Scientist: The target is a YcfA-like protein from Bacillota.

Target sequence: MGKFEKLLKRFNQHPVPLDISYQEAARLLLVIGCSMRKRSGSHRVFTYLGYSKLIVLMENENLRPYQVQDIKDLLKYIGIKAR

Starting minibinder: GEEEEEEEEEEDREMKRDFARLLLSQLKEDDFDKMSDKEIIRDNFIPAVWLMNNAGLSDRDKRELRRLIREGNGREFIKLMMRLAREIAEEEDE

Structure prediction before any mutation:
Amino acid sequence: MGKFEKLLKRFNQHPVPLDISYQEAARLLLVIGCSMRKRSGSHRVFTYLGYSKLIVLMENENLRPYQVQDIKDLLKYIGIKAR
Amino acid sequence: GEEEEEEEEEEDREMKRDFARLLLSQLKEDDFDKMSDKEIIRDNFIPAVWLMNNAGLSDRDKRELRRLIREGNGREFIKLMMRLAREIAEEEDE
């Protein structure tokens, strides 16, 4: 099982994981084709062509549950299935 | 440092290959015989955009992919998609 698939499975864990780092999440978002812009402070804003919702992460912080869900929603929009 | 950048670039390439393998496996599992050409293109348009941006495609391949989408030729579109995804998945070290 490759690194992307392993990380994808972590996003789909129940209960929602609290240990996904910014670096892991950002790498996944960039690999699937997001663009990133820096905003004030540690805010990092990820956008995806054709998708209306912004994904906002905080550099050097683990993802909060709502951020995990936001990324799962984007993956569903793209059509990526987790096993 | 230089070692950290090299590791991060290698991880990025590995994740791209793994994403392409996942895309290819999903394409192989779909029953396209039960789908119209329009449904095939609609459901796979976003992955096609990803391939055009990430597969290092020649201008000819990009034009062919766009032509198949414009013409609604879902069957040939998906064949091209599978080839391109396989090429990315196998780019390093077969």

All structures and binding changes here are computed predictions, not laboratory measurements.

Is binding preserved, improved, or reduced following L22F in the binder's first helix?

Colleague: Preserved, in the prediction. Leu22 rests against target Phe4, and the larger ring also reaches target Glu5, Leu8, Ile80 and Lys81. Losses elsewhere, including binder Glu11's salt bridge to target Lys3, may offset that gain. The starting design remains the incumbent.

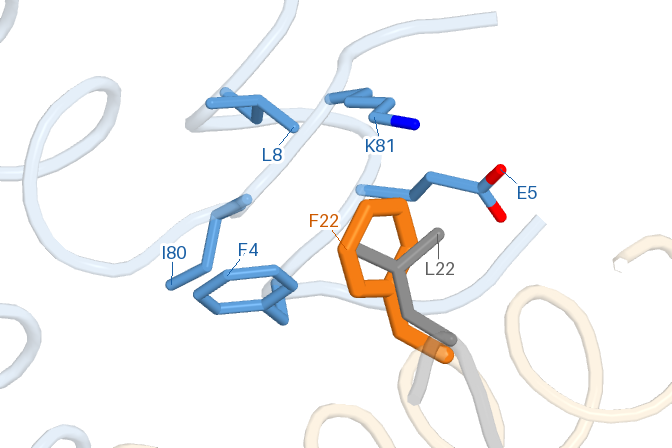
L22F is shown with the old side chain gray, the new one orange, and target Phe4, Glu5, Leu8, Ile80 and Lys81 blue. Throughout, dashed lines are the polar contacts of just the one model drawn; the text counts only contacts that most of the models share.

Scientist: Could you help me understand how Q26T, further along that helix, affects recognition?

Colleague: Predicted recognition suffers badly. Gln26 hydrogen-bonds to the target backbone at Gly79 and Lys81. Threonine is probably too short to do so, though the variant cannot be reliably placed on the target.

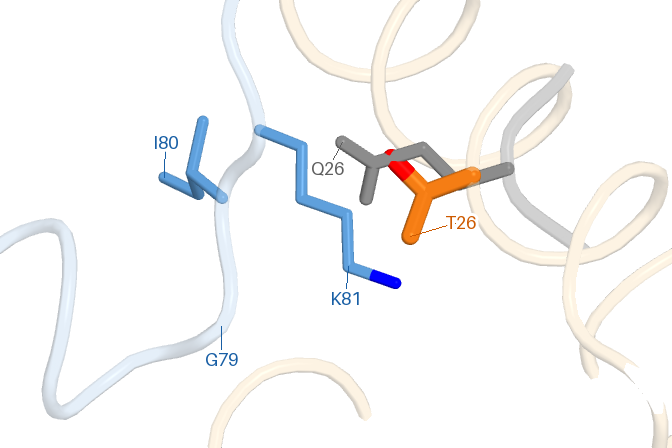
Q26T is shown with target Gly79, Ile80 and Lys81.

Scientist: How does M15Y, also in the first helix, look for binding?

Colleague: Very poor; predicted binding deteriorates sharply. Flexible Met15 fits among target Phe4, Arg27, Leu28 and Val31. A rigid ring may not fit there, but no dependable complex emerges to confirm that.

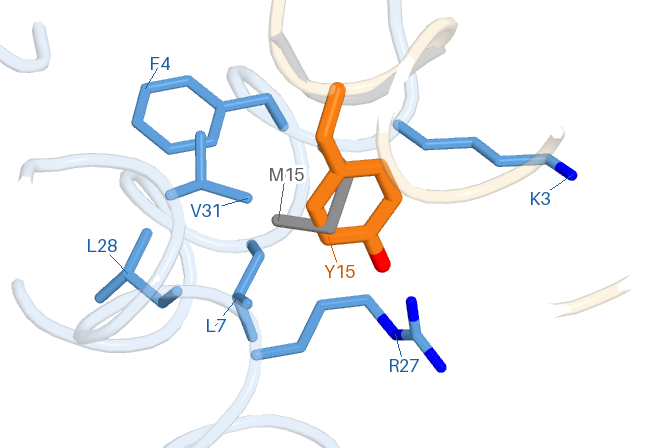
M15Y is shown among target Phe4, Arg27, Leu28 and Val31.

Scientist: Does W50Y in the second helix preserve, improve, or reduce binding?

Colleague: It reduces predicted binding. Trp50 lies against target Ile32 and hydrogen-bonds to the backbone of target Val31. Tyrosine's placement is uncertain; its differently positioned donor may be unable to reproduce that pairing.

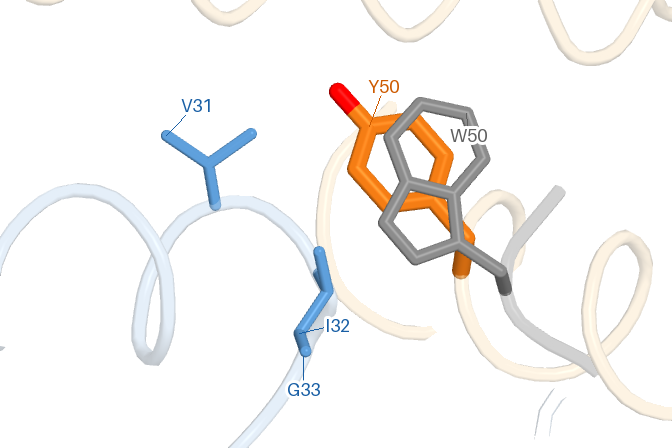
W50Y is shown beside target Val31, Ile32 and Gly33.

Scientist: What does F19Y in the first helix do to recognition?

Colleague: Predicted recognition improves, making this the incumbent. The ring keeps target Phe4, Ile32 and Ile80 and adds Val31. Fuller coverage of this hydrophobic patch may explain the gain, as the hydroxyl shows no hydrogen bond to the target.

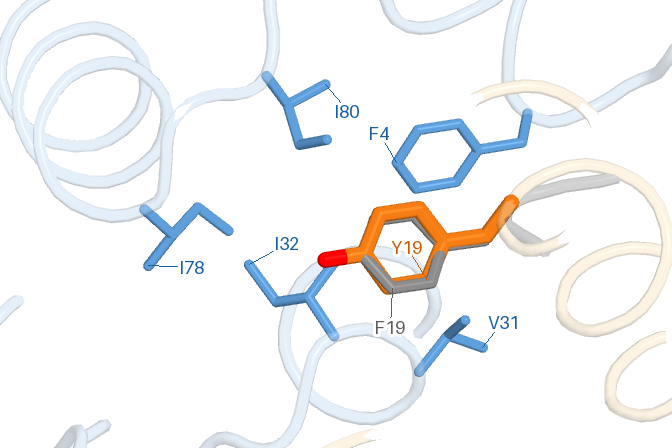
F19Y is shown with target Phe4, Val31, Ile32 and Ile80.

Scientist: How do M15I and I46T, one in each helix, look together?

Colleague: Very poor; modelled binding falls steeply, with no trustworthy arrangement. Ile46 normally contacts target Tyr48, Tyr77 and Ile78. Threonine offers less hydrophobic surface, while branched isoleucine may fit Met15's site badly. Either could be responsible.

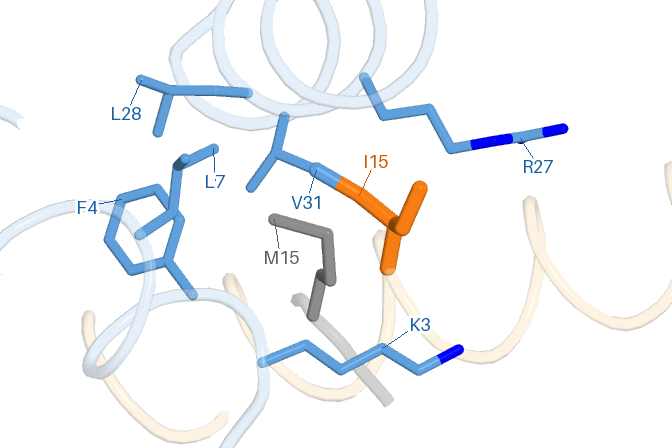
M15I is shown among target Phe4, Arg27, Leu28 and Val31.

Scientist: Is binding preserved, improved, or reduced following E11D and Q26H in the first helix?

Colleague: Greatly reduced, by prediction, and the new contacts are unclear. Glu11 pairs with target Arg27, and Gln26 bonds to the backbone of target Gly79. Aspartate shortens one side chain and histidine reshapes the other, so either link might fail.

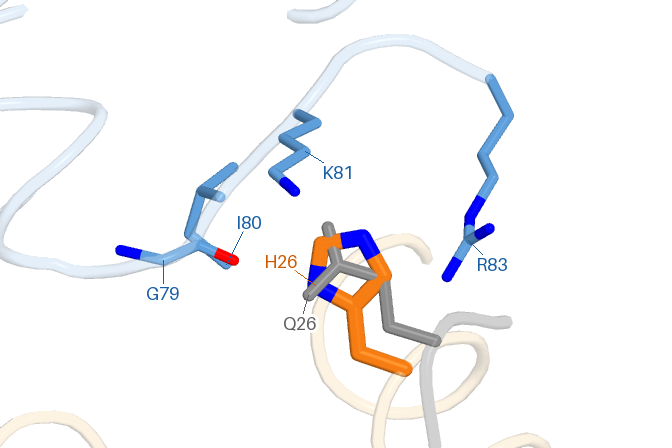
Q26H is shown near target Gly79, Ile80, Lys81 and Arg83.

Scientist: I wonder how E14V, in the same helix, affects recognition.

Colleague: Predicted recognition suffers. Glu14 forms a salt bridge with target Lys3, whereas uncharged valine finds no lasting partner. Binder Gln26 also loses its bond to target Gly79, which may contribute.

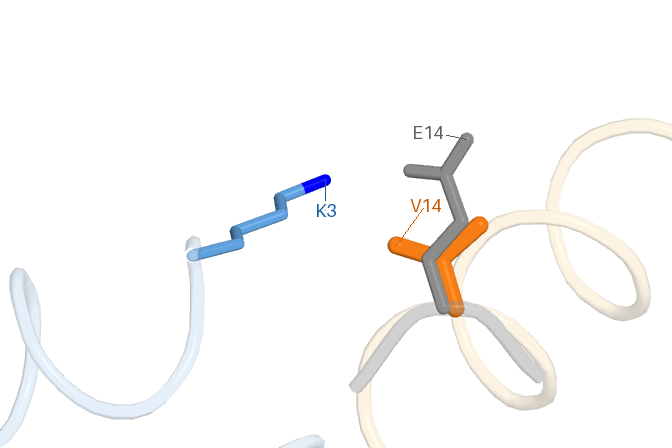
E14V is shown beside target Lys3.

Scientist: How does E8D, earlier in that helix, look?

Colleague: Unremarkable, with predicted binding about unchanged. Glu8 only grazes target Arg27, while aspartate forms a salt bridge with it. The contacts don't explain why that brings no benefit. The incumbent still carries only F19Y.

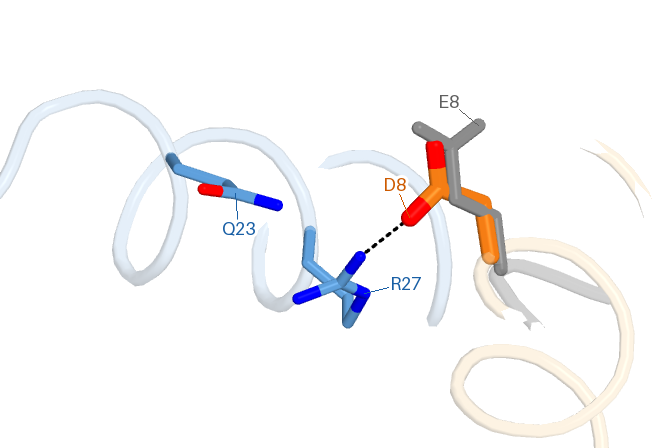
E8D is shown with target Gln23 and Arg27.

Scientist: Do E8R and D18H together preserve, improve, or reduce binding?

Colleague: They greatly reduce predicted binding, leaving the complex ill-defined. Asp18, in the first helix, hydrogen-bonds to the backbone of target Phe4 and Glu5. A carboxylate suits the start of a helix like this, and histidine may not. Arg8 could also repel target Arg27; the effects can't be separated.

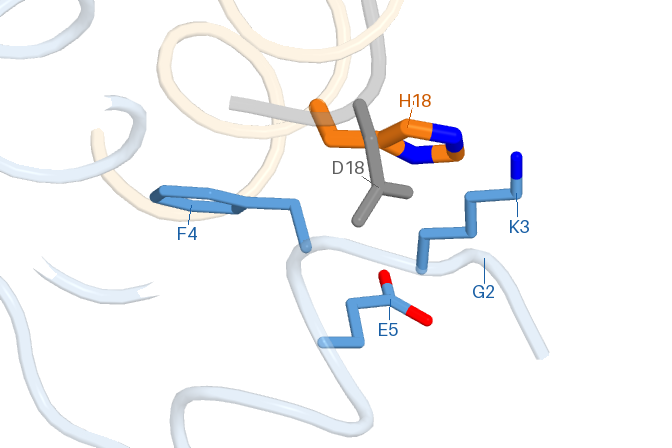
D18H is shown with target Gly2, Lys3, Phe4 and Glu5.

Scientist: Help me understand the effect of Q26I with P47N on recognition.

Colleague: Predicted recognition suffers severely, and no reliable docking emerges. Isoleucine's side chain cannot replace Gln26's hydrogen bond to target Gly79. Pro47, in the second helix, merely brushes target Ile78, but replacing it could alter the helix's shape, so blame remains open.

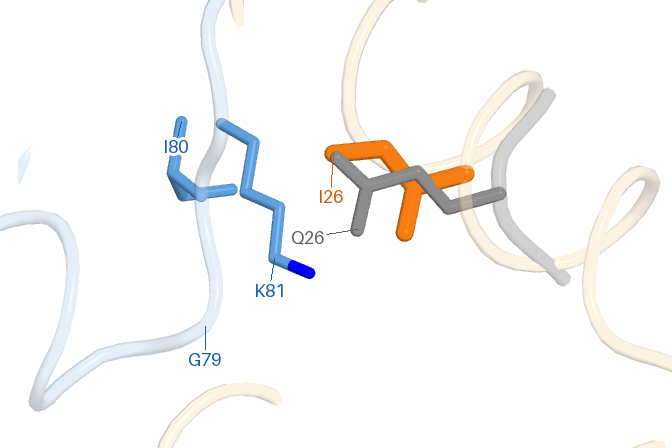
Q26I is shown with target Gly79, Ile80 and Lys81.

Scientist: How does L22F look now that the binder has Tyr19?

Colleague: Promising: predicted binding improves, and this becomes the incumbent. Leucine reaches only target Phe4, while phenylalanine adds target Leu8 and Ile80. Since the substitution is neutral beside Phe19, I infer that Tyr19, a helical turn away, helps the larger ring pay off.

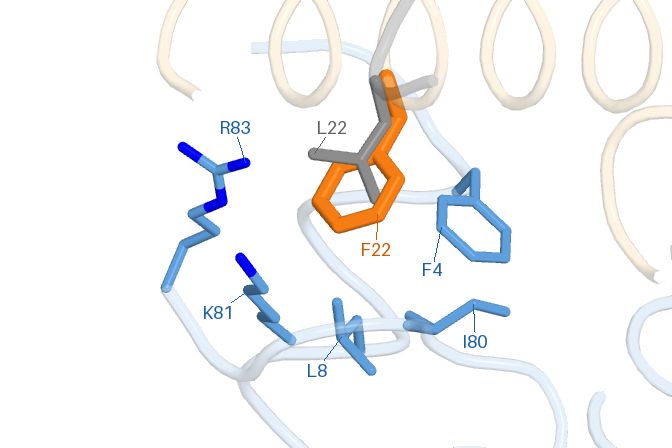
L22F is shown against target Phe4, Leu8 and Ile80.

Scientist: Is binding preserved, improved, or reduced following D12I and I46H?

Colleague: Greatly improved, in the prediction, so both join the incumbent. His46 keeps isoleucine's contacts with target Tyr48, Tyr77 and Ile78, and adds a hydrogen bond to that Tyr77. In the first helix, Ile12 trades a salt bridge with target Arg27 for light contact with target Arg27, Leu30 and Val31, and binder Lys16 now meets that valine too. A polar ring plausibly suits the tyrosines, and isoleucine the nonpolar surface, but neither substitution can take sole credit.

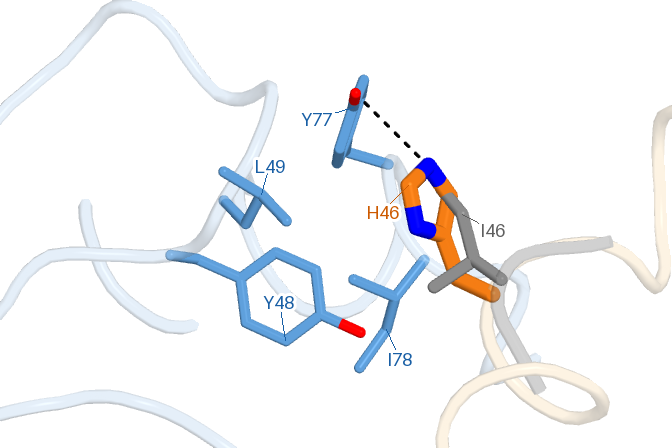
I46H is shown with target Tyr48, Leu49, Tyr77 and Ile78.

Scientist: What effect does Y19L have on recognition?

Colleague: Modelled recognition suffers. Leucine retains target Phe4, Val31 and Ile32 but loses Ile80, suggesting that it takes an aromatic ring to span the patch.

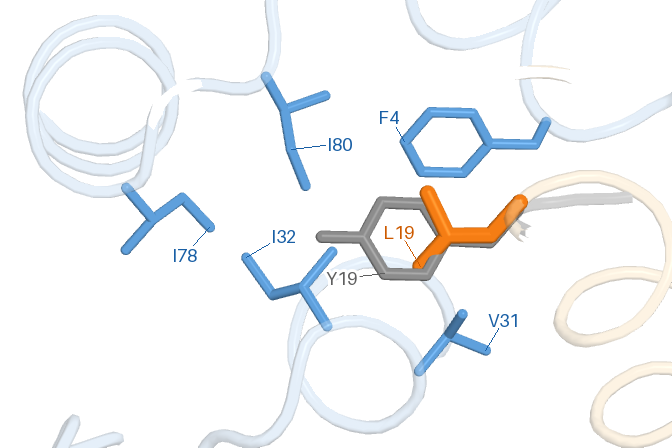
Y19L is shown with target Phe4, Val31, Ile32 and Ile80.

Scientist: How do F45R and W50F in the second helix look?

Colleague: Poor; predicted binding deteriorates. Phe50 only skims target Val31, losing tryptophan's backbone bond there and its contact with target Ile32. Phe45 has no stable target contact, and Arg45 scarcely reaches target Tyr77. The loss echoes W50Y, although F45R may contribute.

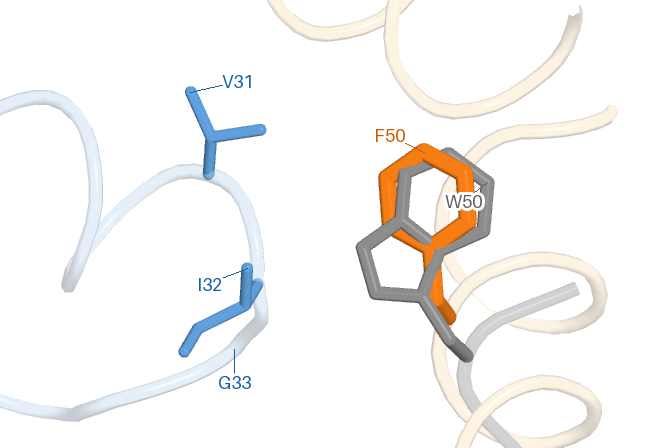
W50F is shown beside target Val31, Ile32 and Gly33.

Scientist: Do D30E in a loop and V49R in the second helix preserve, improve, or reduce binding?

Colleague: They reduce computed binding. Unlike valine, Arg49 lies against target Leu49 and hydrogen-bonds to its backbone. However, Glu30 loses Asp30's salt bridge to target Lys81, and the bonds from binder Gln26 and His46 to target Gly79 and Tyr77 disappear.

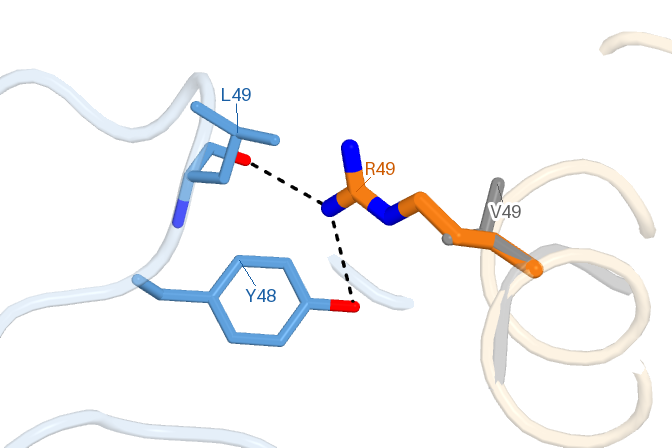
V49R is shown with target Tyr48 and Leu49.

Scientist: And how does V49R alone affect recognition?

Colleague: Predicted recognition looks essentially the same, so the incumbent stays. Arginine makes the same new contacts with target Leu49, without those losses. That points to D30E as the liability in the pair, perhaps because its extra length disturbs the fit.

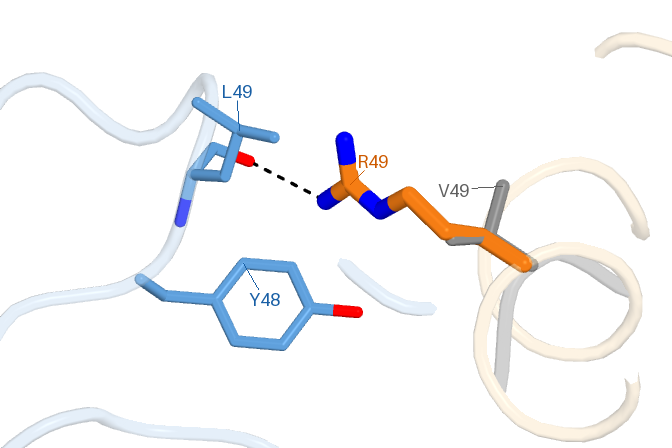
V49R alone is shown beside target Tyr48 and Leu49.

Scientist: How does E11I look for binding?

Colleague: Unremarkable, with expected binding about unchanged, so it isn't kept. Isoleucine still leans on target Arg27 but loses Glu11's salt bridge to target Lys3. Closer packing by binder Glu8 and Ile12 may compensate.

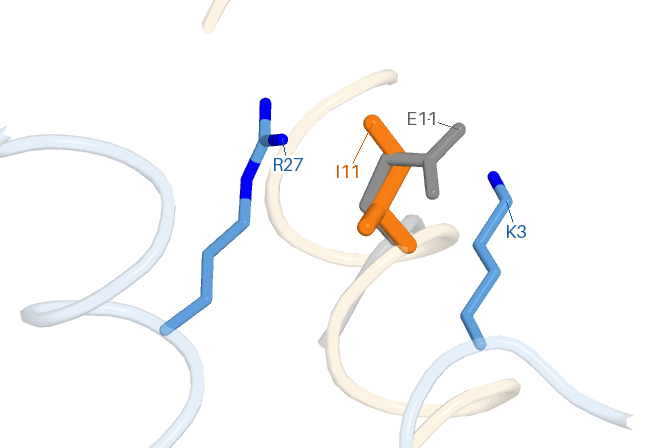
E11I is shown with target Lys3 and Arg27.

Scientist: Which design is best overall?

Colleague: The incumbent with D12I, F19Y, L22F and I46H. Its interface is confidently modelled, and it is predicted to bind far better than the start.

Final sequence: GEEEEEEEEEEIREMKRDYARFLLSQLKEDDFDKMSDKEIIRDNFHPAVWLMNNAGLSDRDKRELRRLIREGNGREFIKLMMRLAREIAEEEDE

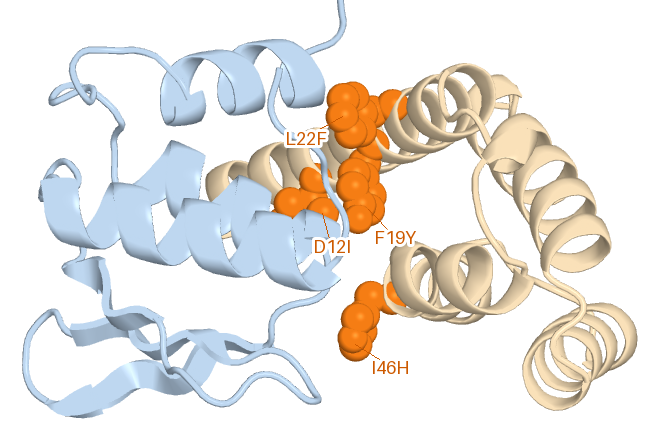
The final complex shows the target pale blue, the binder pale orange, and the side chains changed by D12I, F19Y, L22F and I46H as orange spheres.

Scientist: So what does this target want from a binder?

Colleague: The predictions favor aromatic rings at binder positions 19 and 22, tyrosine and phenylalanine, covering target Phe4, Leu8, Val31, Ile32 and Ile80, with the binder's flexible Met15 alongside. Around that hydrophobic centre, they favor binder side chains that hydrogen-bond to the target backbone: Gln26, Trp50 and, less certainly, Asp18. Nonpolar Ile12 and hydrogen-bonding His46 are favored as a pair, while Glu14 and probably Asp30 are worth keeping opposite target Lys3 and Lys81.

They argue against replacing binder Gln26, shrinking Tyr19 to leucine or Trp50 to a smaller ring, and putting tyrosine at position 15. Extra contacts at binder positions 8 and 49 bring no predicted gain on their own, though L22F suggests that a neutral substitution deserves another look once a neighbour changes.